# Fitting a nanobody to a DUF3151 domain-containing protein

The surface this nanobody covers combines a group of helices with a neighbouring loop, and it mixes aromatic, aliphatic and charged side chains. It belongs to a DUF3151 domain-containing protein from Actinomycetes. All structures here are computer models, and the binding effects are predicted from them rather than measured.

Target sequence: MLAEGALADDKTVTAYAYARTGYHRGLDQLRRHGWKGFGPVPYSHQPNRGFLRCVAALARAAAAIGETDEYGRCLDLLDDCDPAARPALGL

Starting nanobody: QVQLVESGGGLVQAGGSLRLSCAASGSIGSINNMGWYRQAPGKQRELVAAILSDGSTDYADSVKGRFTISRGNAKNTVYLQMNSLSVEDTAVYYCAASVDIRLKSSGGYLLTAYWGQGTQVTVSS

A model of the two together, with the target as the first chain:
Amino acid sequence: MLAEGALADDKTVTAYAYARTGYHRGLDQLRRHGWKGFGPVPYSHQPNRGFLRCVAALARAAAAIGETDEYGRCLDLLDDCDPAARPALGL
Amino acid sequence: QVQLVESGGGLVQAGGSLRLSCAASGSIGSINNMGWYRQAPGKQRELVAAILSDGSTDYADSVKGRFTISRGNAKNTVYLQMNSLSVEDTAVYYCAASVDIRLKSSGGYLLTAYWGQGTQVTVSS
Repeated sequence: MLAEGALADDKTVTAYAYARTGYHRGLDQLRRHGWKGFGPVPYSHQPNRGFLRCVAALARAAAAIGETDEYGRCLDLLDDCDPAARPALGL
Repeated sequence: QVQLVESGGGLVQAGGSLRLSCAASGSIGSINNMGWYRQAPGKQRELVAAILSDGSTDYADSVKGRFTISRGNAKNTVYLQMNSLSVEDTAVYYCAASVDIRLKSSGGYLLTAYWGQGTQVTVSS
């Protein structure tokens, strides 16, 4: 509960914004390579790791600013991509 | 929140046909792509067919020429016509949909995948 400081600071808001950008760029790359928006994105496949790390970063940033709905959706996305991704990324 | 409900599965003799249906309900966001996956016992779930928002289709090599995916006029329904079935097609078939969900806090979108509970297809020799 850093979160006892009820206000997000500039570093946390900046981290959130950066994570959003990385998420969208990674998503665009996956779609260009044929991902349909569902089905596996294995963490063991090196080209996927950047995207999965961005989703994890977005989850952490969302939690830090109290965005619990976005946090939960990020975790669901990681699980849908690869059940091994959350443990590998420390979530 | 989106729910996907499959129907049309069942028991069929080899060489026969089945038509699967999947209807999405409760959608607030835009449904982009829809598709079908299948999983036989002891095997990994595999893509069977997908239909994209622009209408283009993709098929697993093992079903090309036998299966046809199509989308209903409402765009919230997808069908899988399965012809010339063989024992190797026996599996639980799952409907999938991708949806862009608008985030209240950021105003951005997050991709969300939804899956049906599955419908059993059994092909007897």

Residues are numbered sequentially along each chain, not by an antibody scheme. At the start, binder residues from all three CDRs and the framework gather around the target loop bearing K36 and F38, while CDR3 also reaches the helices. Each round makes substitutions in the reference, the best design so far, and is compared with it.

## Round 1: L52F + D58I + S105N

Would these substitutions help or hurt the interaction with the target?

Prediction: Hurt, badly.

In the reference, binder L52 and D58 lie against target K36, with D58 forming a salt bridge, and binder S105 meets target E67. Isoleucine cannot pair with lysine's charge, which may contribute, but the variant has no reliable pose to inspect. The starting design remains the reference.

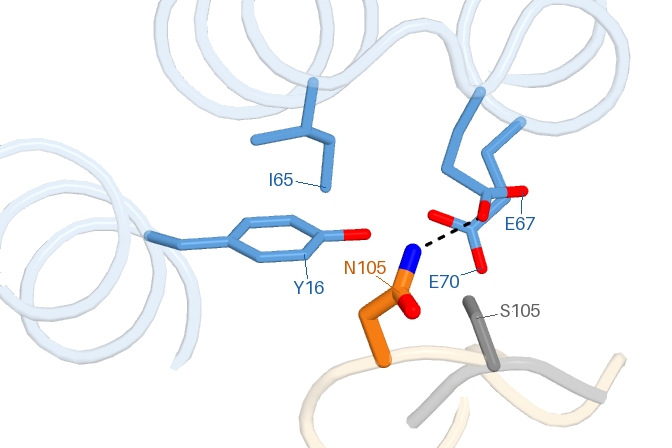
S105N near target Y16, E67 and E70, with the old side chain gray, the new one orange and target residues blue. Only one of the repeated predictions is pictured each time, with dashes for its possible hydrogen bonds; only those that persist from model to model count as bonds in the text.

## Round 2: N33D + M34I + S98L

What verdict describes this variant's effect on binding?

Prediction: Decline, and a large one.

Binder N33 and S98 both hydrogen-bond to the backbone of target K36 and rest on F38, which binder M34 only grazes. Leucine lacks serine's hydroxyl and might crowd this loop, although the variant's placement is uncertain. The reference stays.

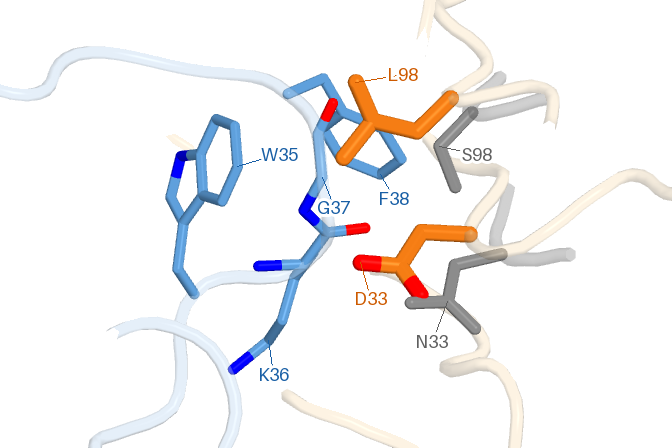
S98L and N33D beside target K36, G37 and F38, with the variant laid onto the reference pose.

## Round 3: S98H + I101M + L110V

What happens to affinity when these substitutions enter the binder?

Prediction: Affinity falls sharply.

Binder I101 leans on target R73, and binder L110 sits among target Y23, R73 and C74. Valine may be too short to fill that space, while histidine adds bulk beside the target loop. Without a dependable pose, both ideas are inferences. Nothing is carried forward.

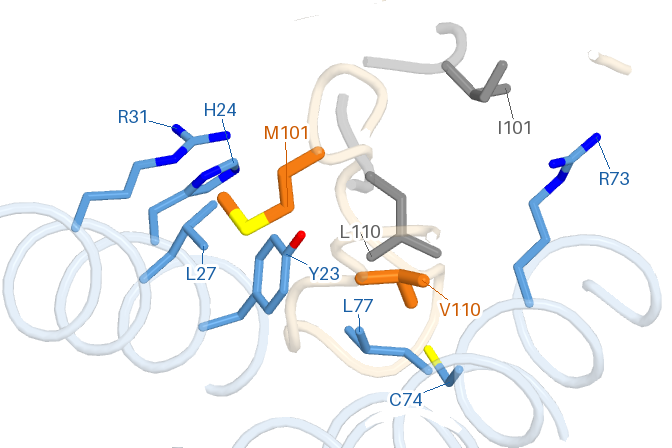
L110V and I101M near target Y23, R73 and C74, overlaid on the reference pose.

## Round 4: N33W + A96V + L110M

Does this combination help or hurt binding?

Prediction: Hurt, severely.

Binder N33 and A96 both contact target F38, so enlarging them could leave its ring too little room. Methionine also replaces the branched binder L110 with a more flexible chain. No convincing complex emerges, and the reference stands.

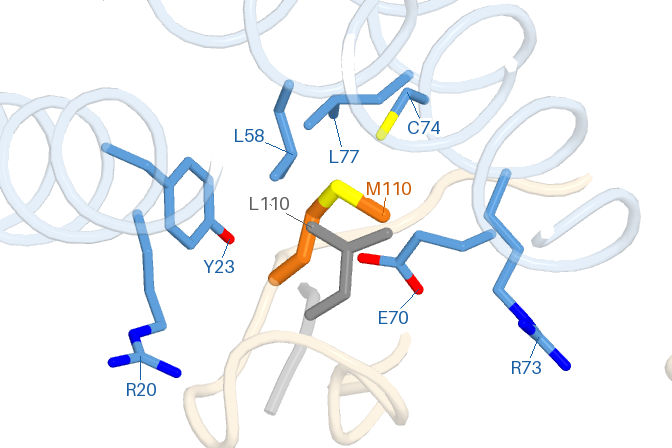
L110M among target Y23, L58, R73 and C74.

## Round 5: N33D + L103V + S106G

What is the consequence for binding?

Prediction: Decline.

Binder L103 rests on target E70, and binder S106 on target Y16. Valine and glycine trim those surfaces, while aspartate loses the hydrogen-bond donor that binder N33 offers the target backbone. Any of these could matter, as the new pose is unresolved. The substitutions are dropped.

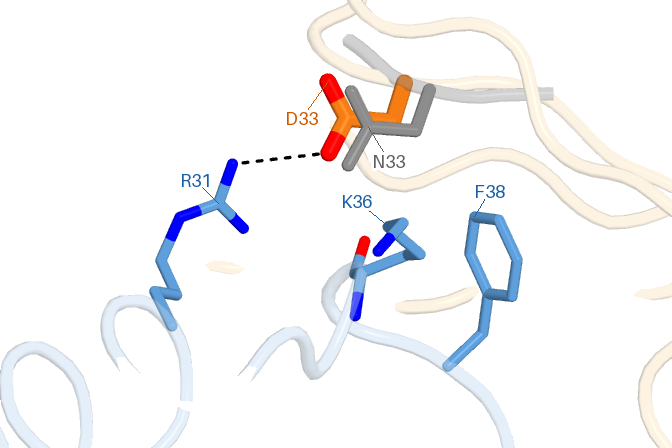
N33D with target R31, K36 and F38.

## Round 6: L103K + S106K + L110T

How does affinity respond to these substitutions?

Prediction: Affinity falls steeply.

Lysine might seem suited to binder position 103, next to acidic target E70. However, threonine makes binder position 110 smaller and more polar, perhaps weakening its fit against target Y23 and C74. The variant cannot be placed reliably, and the reference is unchanged.

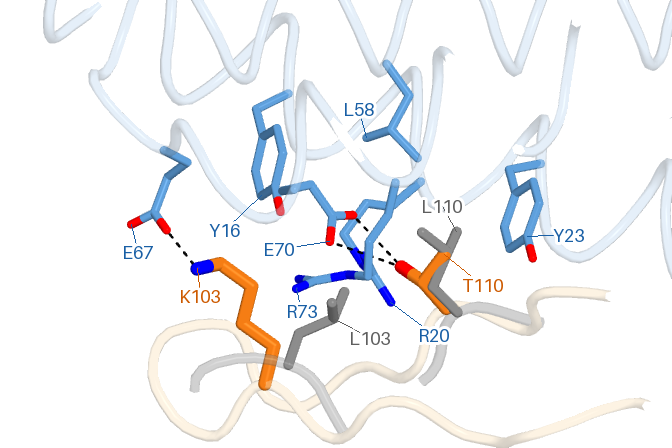
L110T and L103K near target Y23, E67, E70 and R73.

## Round 7: N33S + D58M + Y109I

Would this set help or hurt the interaction?

Prediction: Hurt, by a wide margin.

Methionine removes the binder charge paired with target K36, and serine may not reach the backbone as N33 does. Binder Y109 only brushes target R20, Y23 and H24, so its contacts explain little. With the new arrangement uncertain, the cause stays open. The reference holds.

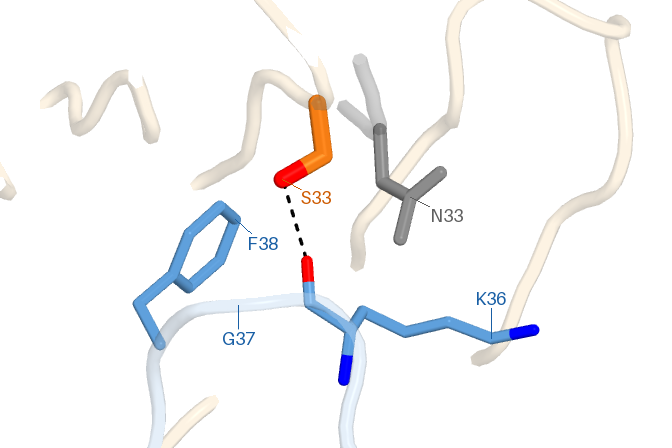
N33S beside target K36, G37 and F38.

## Round 8: R102E + L103T + K104F

Which word sums up the effect on binding?

Prediction: Improvement.

Binder K104 has no consistent target partner, whereas F104 lies against target Y16, I65, E67 and E70 and hydrogen-bonds to E70 through its own backbone. The ring plausibly suits this patch because even glutamates offer nonpolar carbon along their stems.

Binder T103 keeps the contact with target E70 and adds a hydrogen bond to Y16, while binder E102 only skims target E70 and R73. Binder S106 loses its contact with Y16. The individual contributions cannot be separated, and all three substitutions enter the new reference.

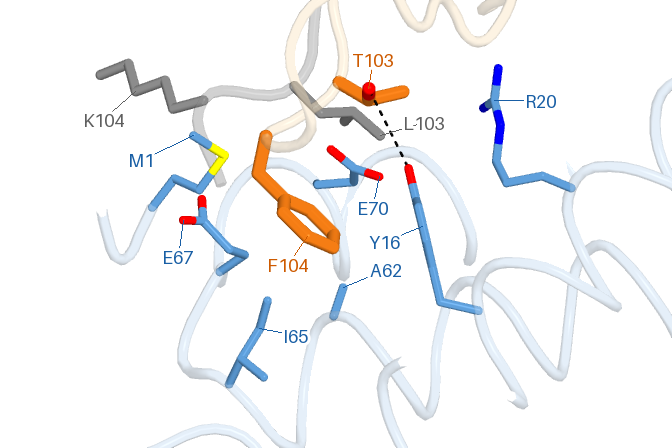
K104F and L103T near target Y16, I65, E67 and E70, with the old binder laid onto the new pose.

## Round 9: M34F + I101D + S106I

What happens to affinity with these substitutions?

Prediction: Affinity drops greatly.

Binder M34 is marginal to target F38, and binder S106 now lacks a regular partner, so their contacts do not explain the result. Aspartate replaces a hydrophobic side chain at binder position 101 and might unsettle CDR3, but no trustworthy pose shows this. The round 8 design remains the reference.

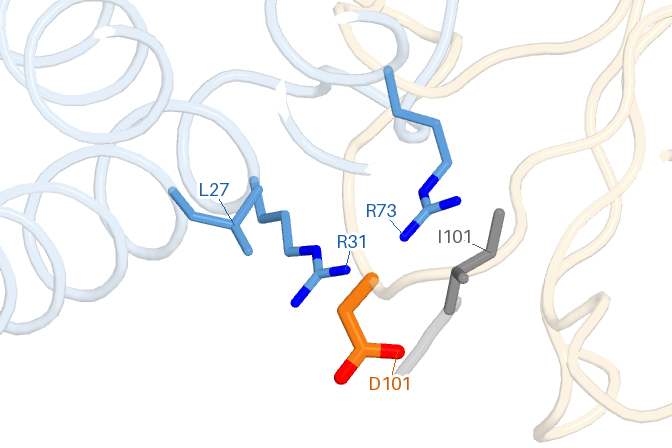
I101D near target L27, R31 and R73, superimposed on the reference pose.

## Round 10: G35R + S98R + S105N

Do these changes help or hurt the interaction?

Prediction: Hurt, heavily.

Binder G35 lies at the edge of target F38, and binder S98 sits against G37 and F38. Arginines could overfill this space and bring positive charge near target K36. Asparagine also enlarges binder position 105, now against target Y16. The variant has no clear pose and is set aside.

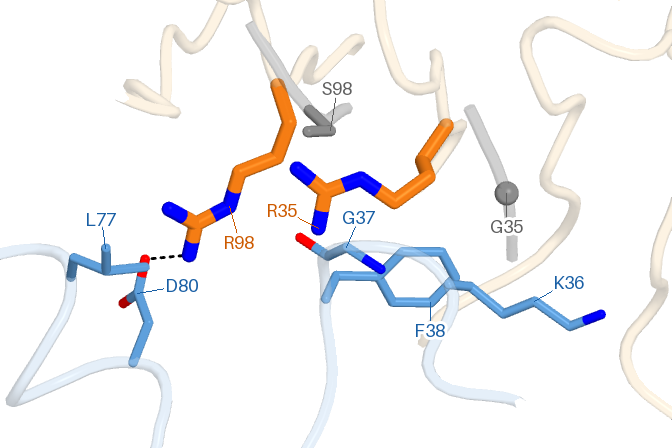
S98R and G35R with target K36, F38 and D80.

## Round 11: E102G + T103Y + L110E

What is the binding consequence?

Prediction: Decline, a steep one.

Binder L110 now nestles against target Y23, L58 and E70, so glutamate would put a negative charge beside nonpolar surface and another acid. Tyrosine may disrupt the hydrogen bond from binder T103 to target Y16, and glycine may loosen CDR3. The pose is too uncertain to tell, and the reference stays.

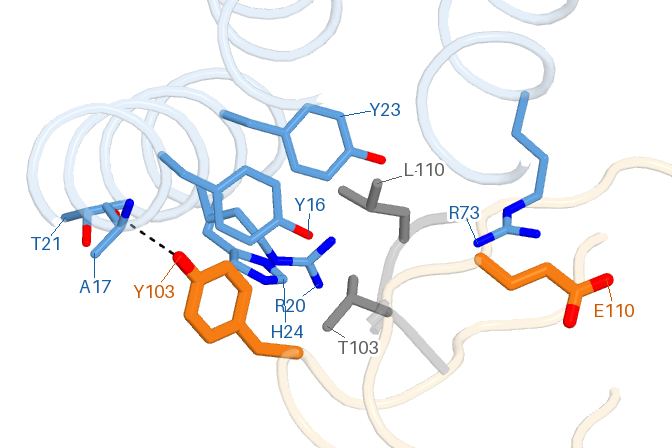
L110E and T103Y near target Y16, R20, Y23 and R73.

## Round 12: S105A + G108F + Y109K

Where does affinity go when these substitutions are introduced?

Prediction: Affinity rises.

Binder G108 scarcely reaches target R20, but F108 spreads across Y16, R20, Y23, H24 and L58. Its ring appears to fill unused space lined by aromatic and aliphatic groups. Binder A105 preserves the contact with target Y16. Binder position 109 gives up a backbone hydrogen bond to target R20, and its lysine only grazes Y23. The three substitutions are carried forward together.

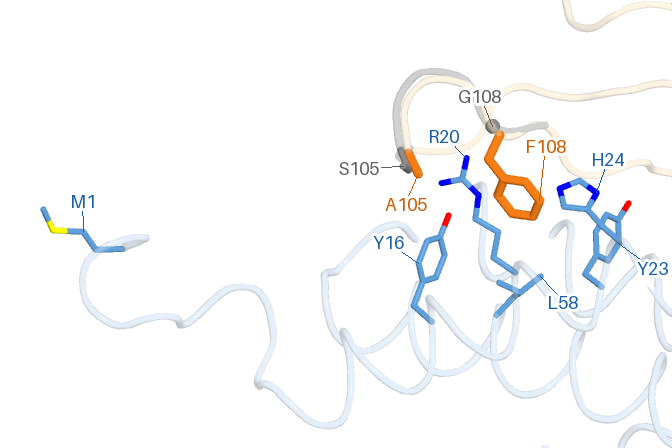
G108F and S105A with target Y16, R20, Y23, H24 and L58.

## Round 13: M34F + D58S + T112S

Would this trio help or hurt binding?

Prediction: Hurt, substantially.

Serine cannot maintain the salt bridge between binder D58 and target K36. Binder M34 and T112 make only glancing contact with target F38 and R73, respectively, though phenylalanine at 34 could disturb the nanobody's own core. No reliable complex results, so the round 12 design remains the reference.

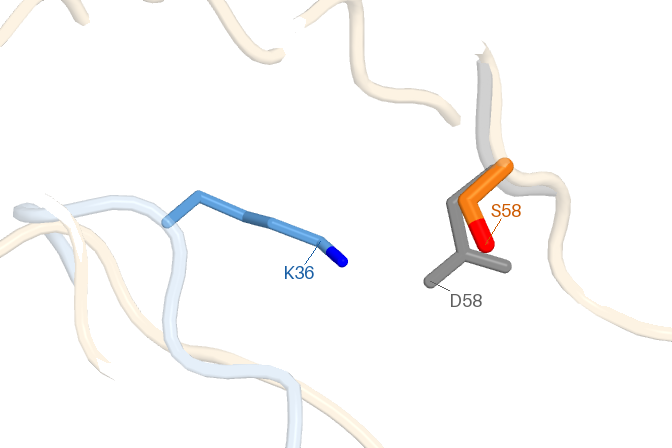
D58S beside target K36, with the variant placed on the reference pose.

## Round 14: F104S + F108R + K109R

What verdict captures this variant's effect on binding?

Prediction: Decline, and a marked one.

Binder F104 and F108 both bear on target Y16 and the surrounding surface. Serine offers much less area, and arginine at 108 may be repelled by target R20. K109R conserves charge at a peripheral position. The new contacts cannot be established, and none of the substitutions is kept.

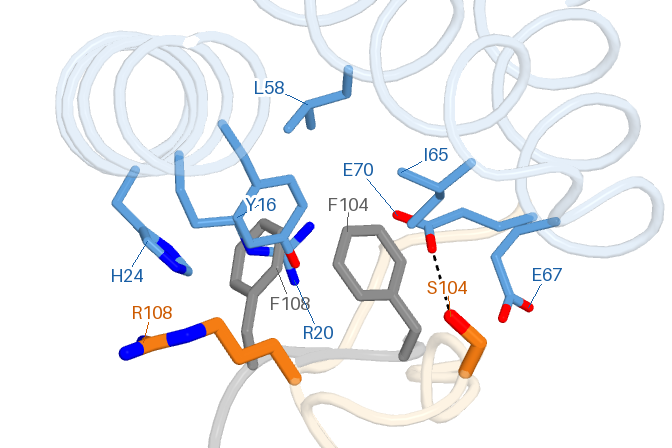
F108R and F104S near target Y16, R20, I65 and E70.

## Round 15: L52Y + D100E + A113T

What do these substitutions do to affinity?

Prediction: Affinity rises.

Binder L52 by now only brushes target K36, while Y52 rests against both K36 and F38. Binder D100 has no lasting target contact, but E100 forms a salt bridge with target R31, plausibly through its longer reach. Binder T113 makes lighter contact with target F38 than alanine does and just reaches D80.

Nearby, binder Y37 gains a hydrogen bond to the backbone of target G39, and binder L47 settles on F38 and G39. Target K36 loses its backbone hydrogen bond with binder N33 and its packing against binder A50 and D58. The predicted gain may reflect this whole rearrangement. The variant becomes the reference.

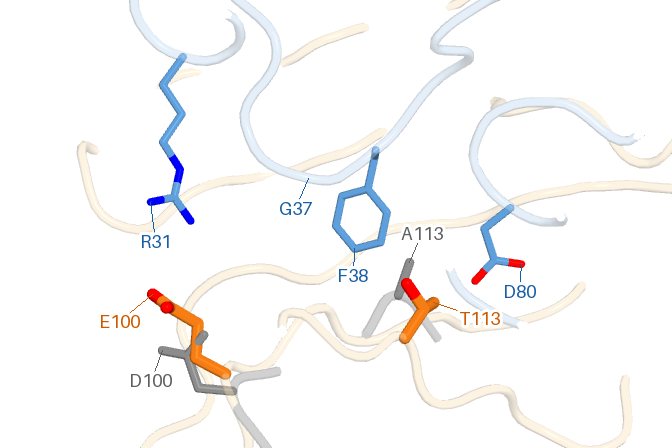
A113T and D100E with target R31, F38 and D80.

## Round 16: Y52D + F104W + T113H

Will these substitutions help or hurt the interaction?

Prediction: Hurt.

Binder D52 still meets target K36 but no longer covers F38, and binder D54 loses its salt bridge to K36. Binder W104 keeps most of phenylalanine's packing and hydrogen-bonds to target Y16 and, through its backbone, E70. Binder H113 lies against target F38 and hydrogen-bonds to D80 and the G37 backbone. Binder N33 and D58 also regain loop contacts.

Given these gains, the contacts alone do not explain the outcome, though burying polar groups can cost more than their bonds repay. The reference stands.

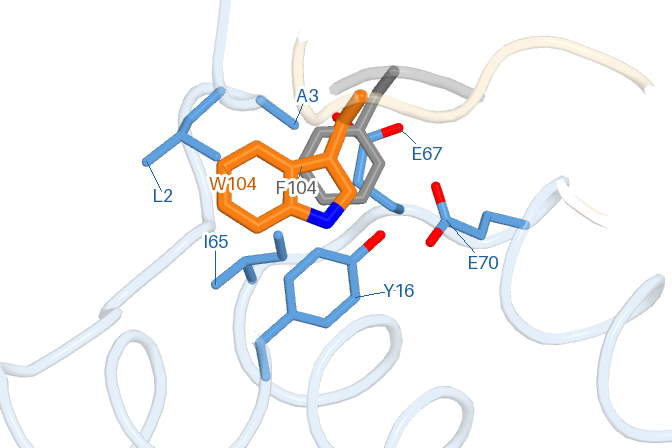
F104W among target Y16, I65, E67 and E70.

## Round 17: Y52L + T103F + F108G

How does binding change?

Prediction: Decline, a large one.

Returning binder position 52 to leucine loses target F38, and restoring glycine at 108 leaves only a faint contact with target H24. Binder F103 extends from target E70 to Y16 and L58, apparently without making up the difference. Binder N33 and D58 recover loop contacts, but D54 and S56 lose their bonds to target K36, and binder L47 leaves target G39. The reference is retained.

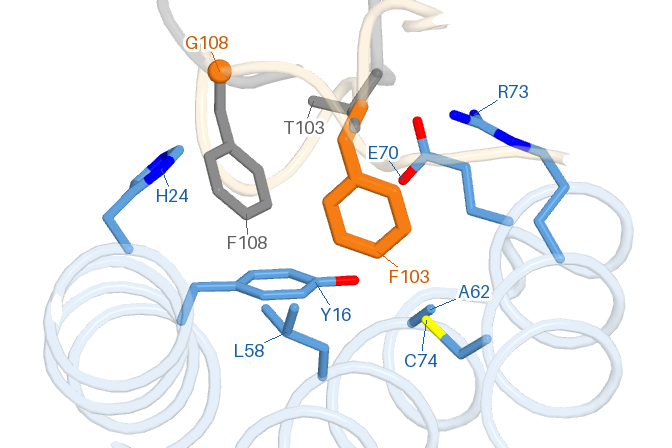
T103F and F108G near target Y16, H24, L58 and E70.

## The resulting design

The best design comes from round 15 and is predicted to bind far better than the start. It carries L52Y + D100E + R102E + L103T + K104F + S105A + G108F + Y109K + A113T.

Final nanobody: QVQLVESGGGLVQAGGSLRLSCAASGSIGSINNMGWYRQAPGKQRELVAAIYSDGSTDYADSVKGRFTISRGNAKNTVYLQMNSLSVEDTAVYYCAASVEIETFASGFKLLTTYWGQGTQVTVSS

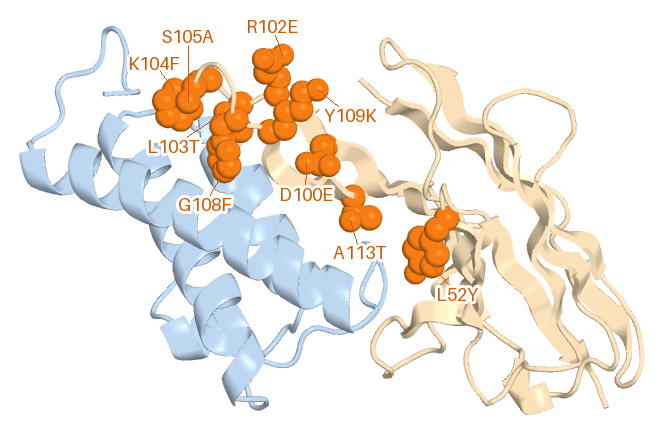
The final complex, with the target pale blue, the binder pale orange and side chains that differ from the start as orange spheres.

## What this target wants from a binder

On the helical surface, the predictions favor phenylalanines at binder positions 104 and 108 around target Y16, accompanied by compact T103 and A105. They favor keeping binder L110 against target Y23, R73 and C74, since every variant replacing it fares far worse. Binder L111 adds a backbone hydrogen bond to target Y23, and binder E100 supplies an acid long enough to reach target R31.

At the loop, the favored design surrounds target F38 with the binder's aromatic Y37 and Y52, aliphatic L47, and small A50, A96 and S98. Binder D54 and S56 give target K36 an acidic partner and a hydrogen bond.

The predictions disfavor combinations that put bulk at binder positions 96 or 98, remove the rings at 52, 104 or 108, or take away an acid paired with target K36. Because every round changes several residues, these preferences are inferred from groups of substitutions. Together they favor well-fitted nonpolar surface with charge pairs alongside, and they suggest that extra hydrogen bonds alone do not ensure a better design.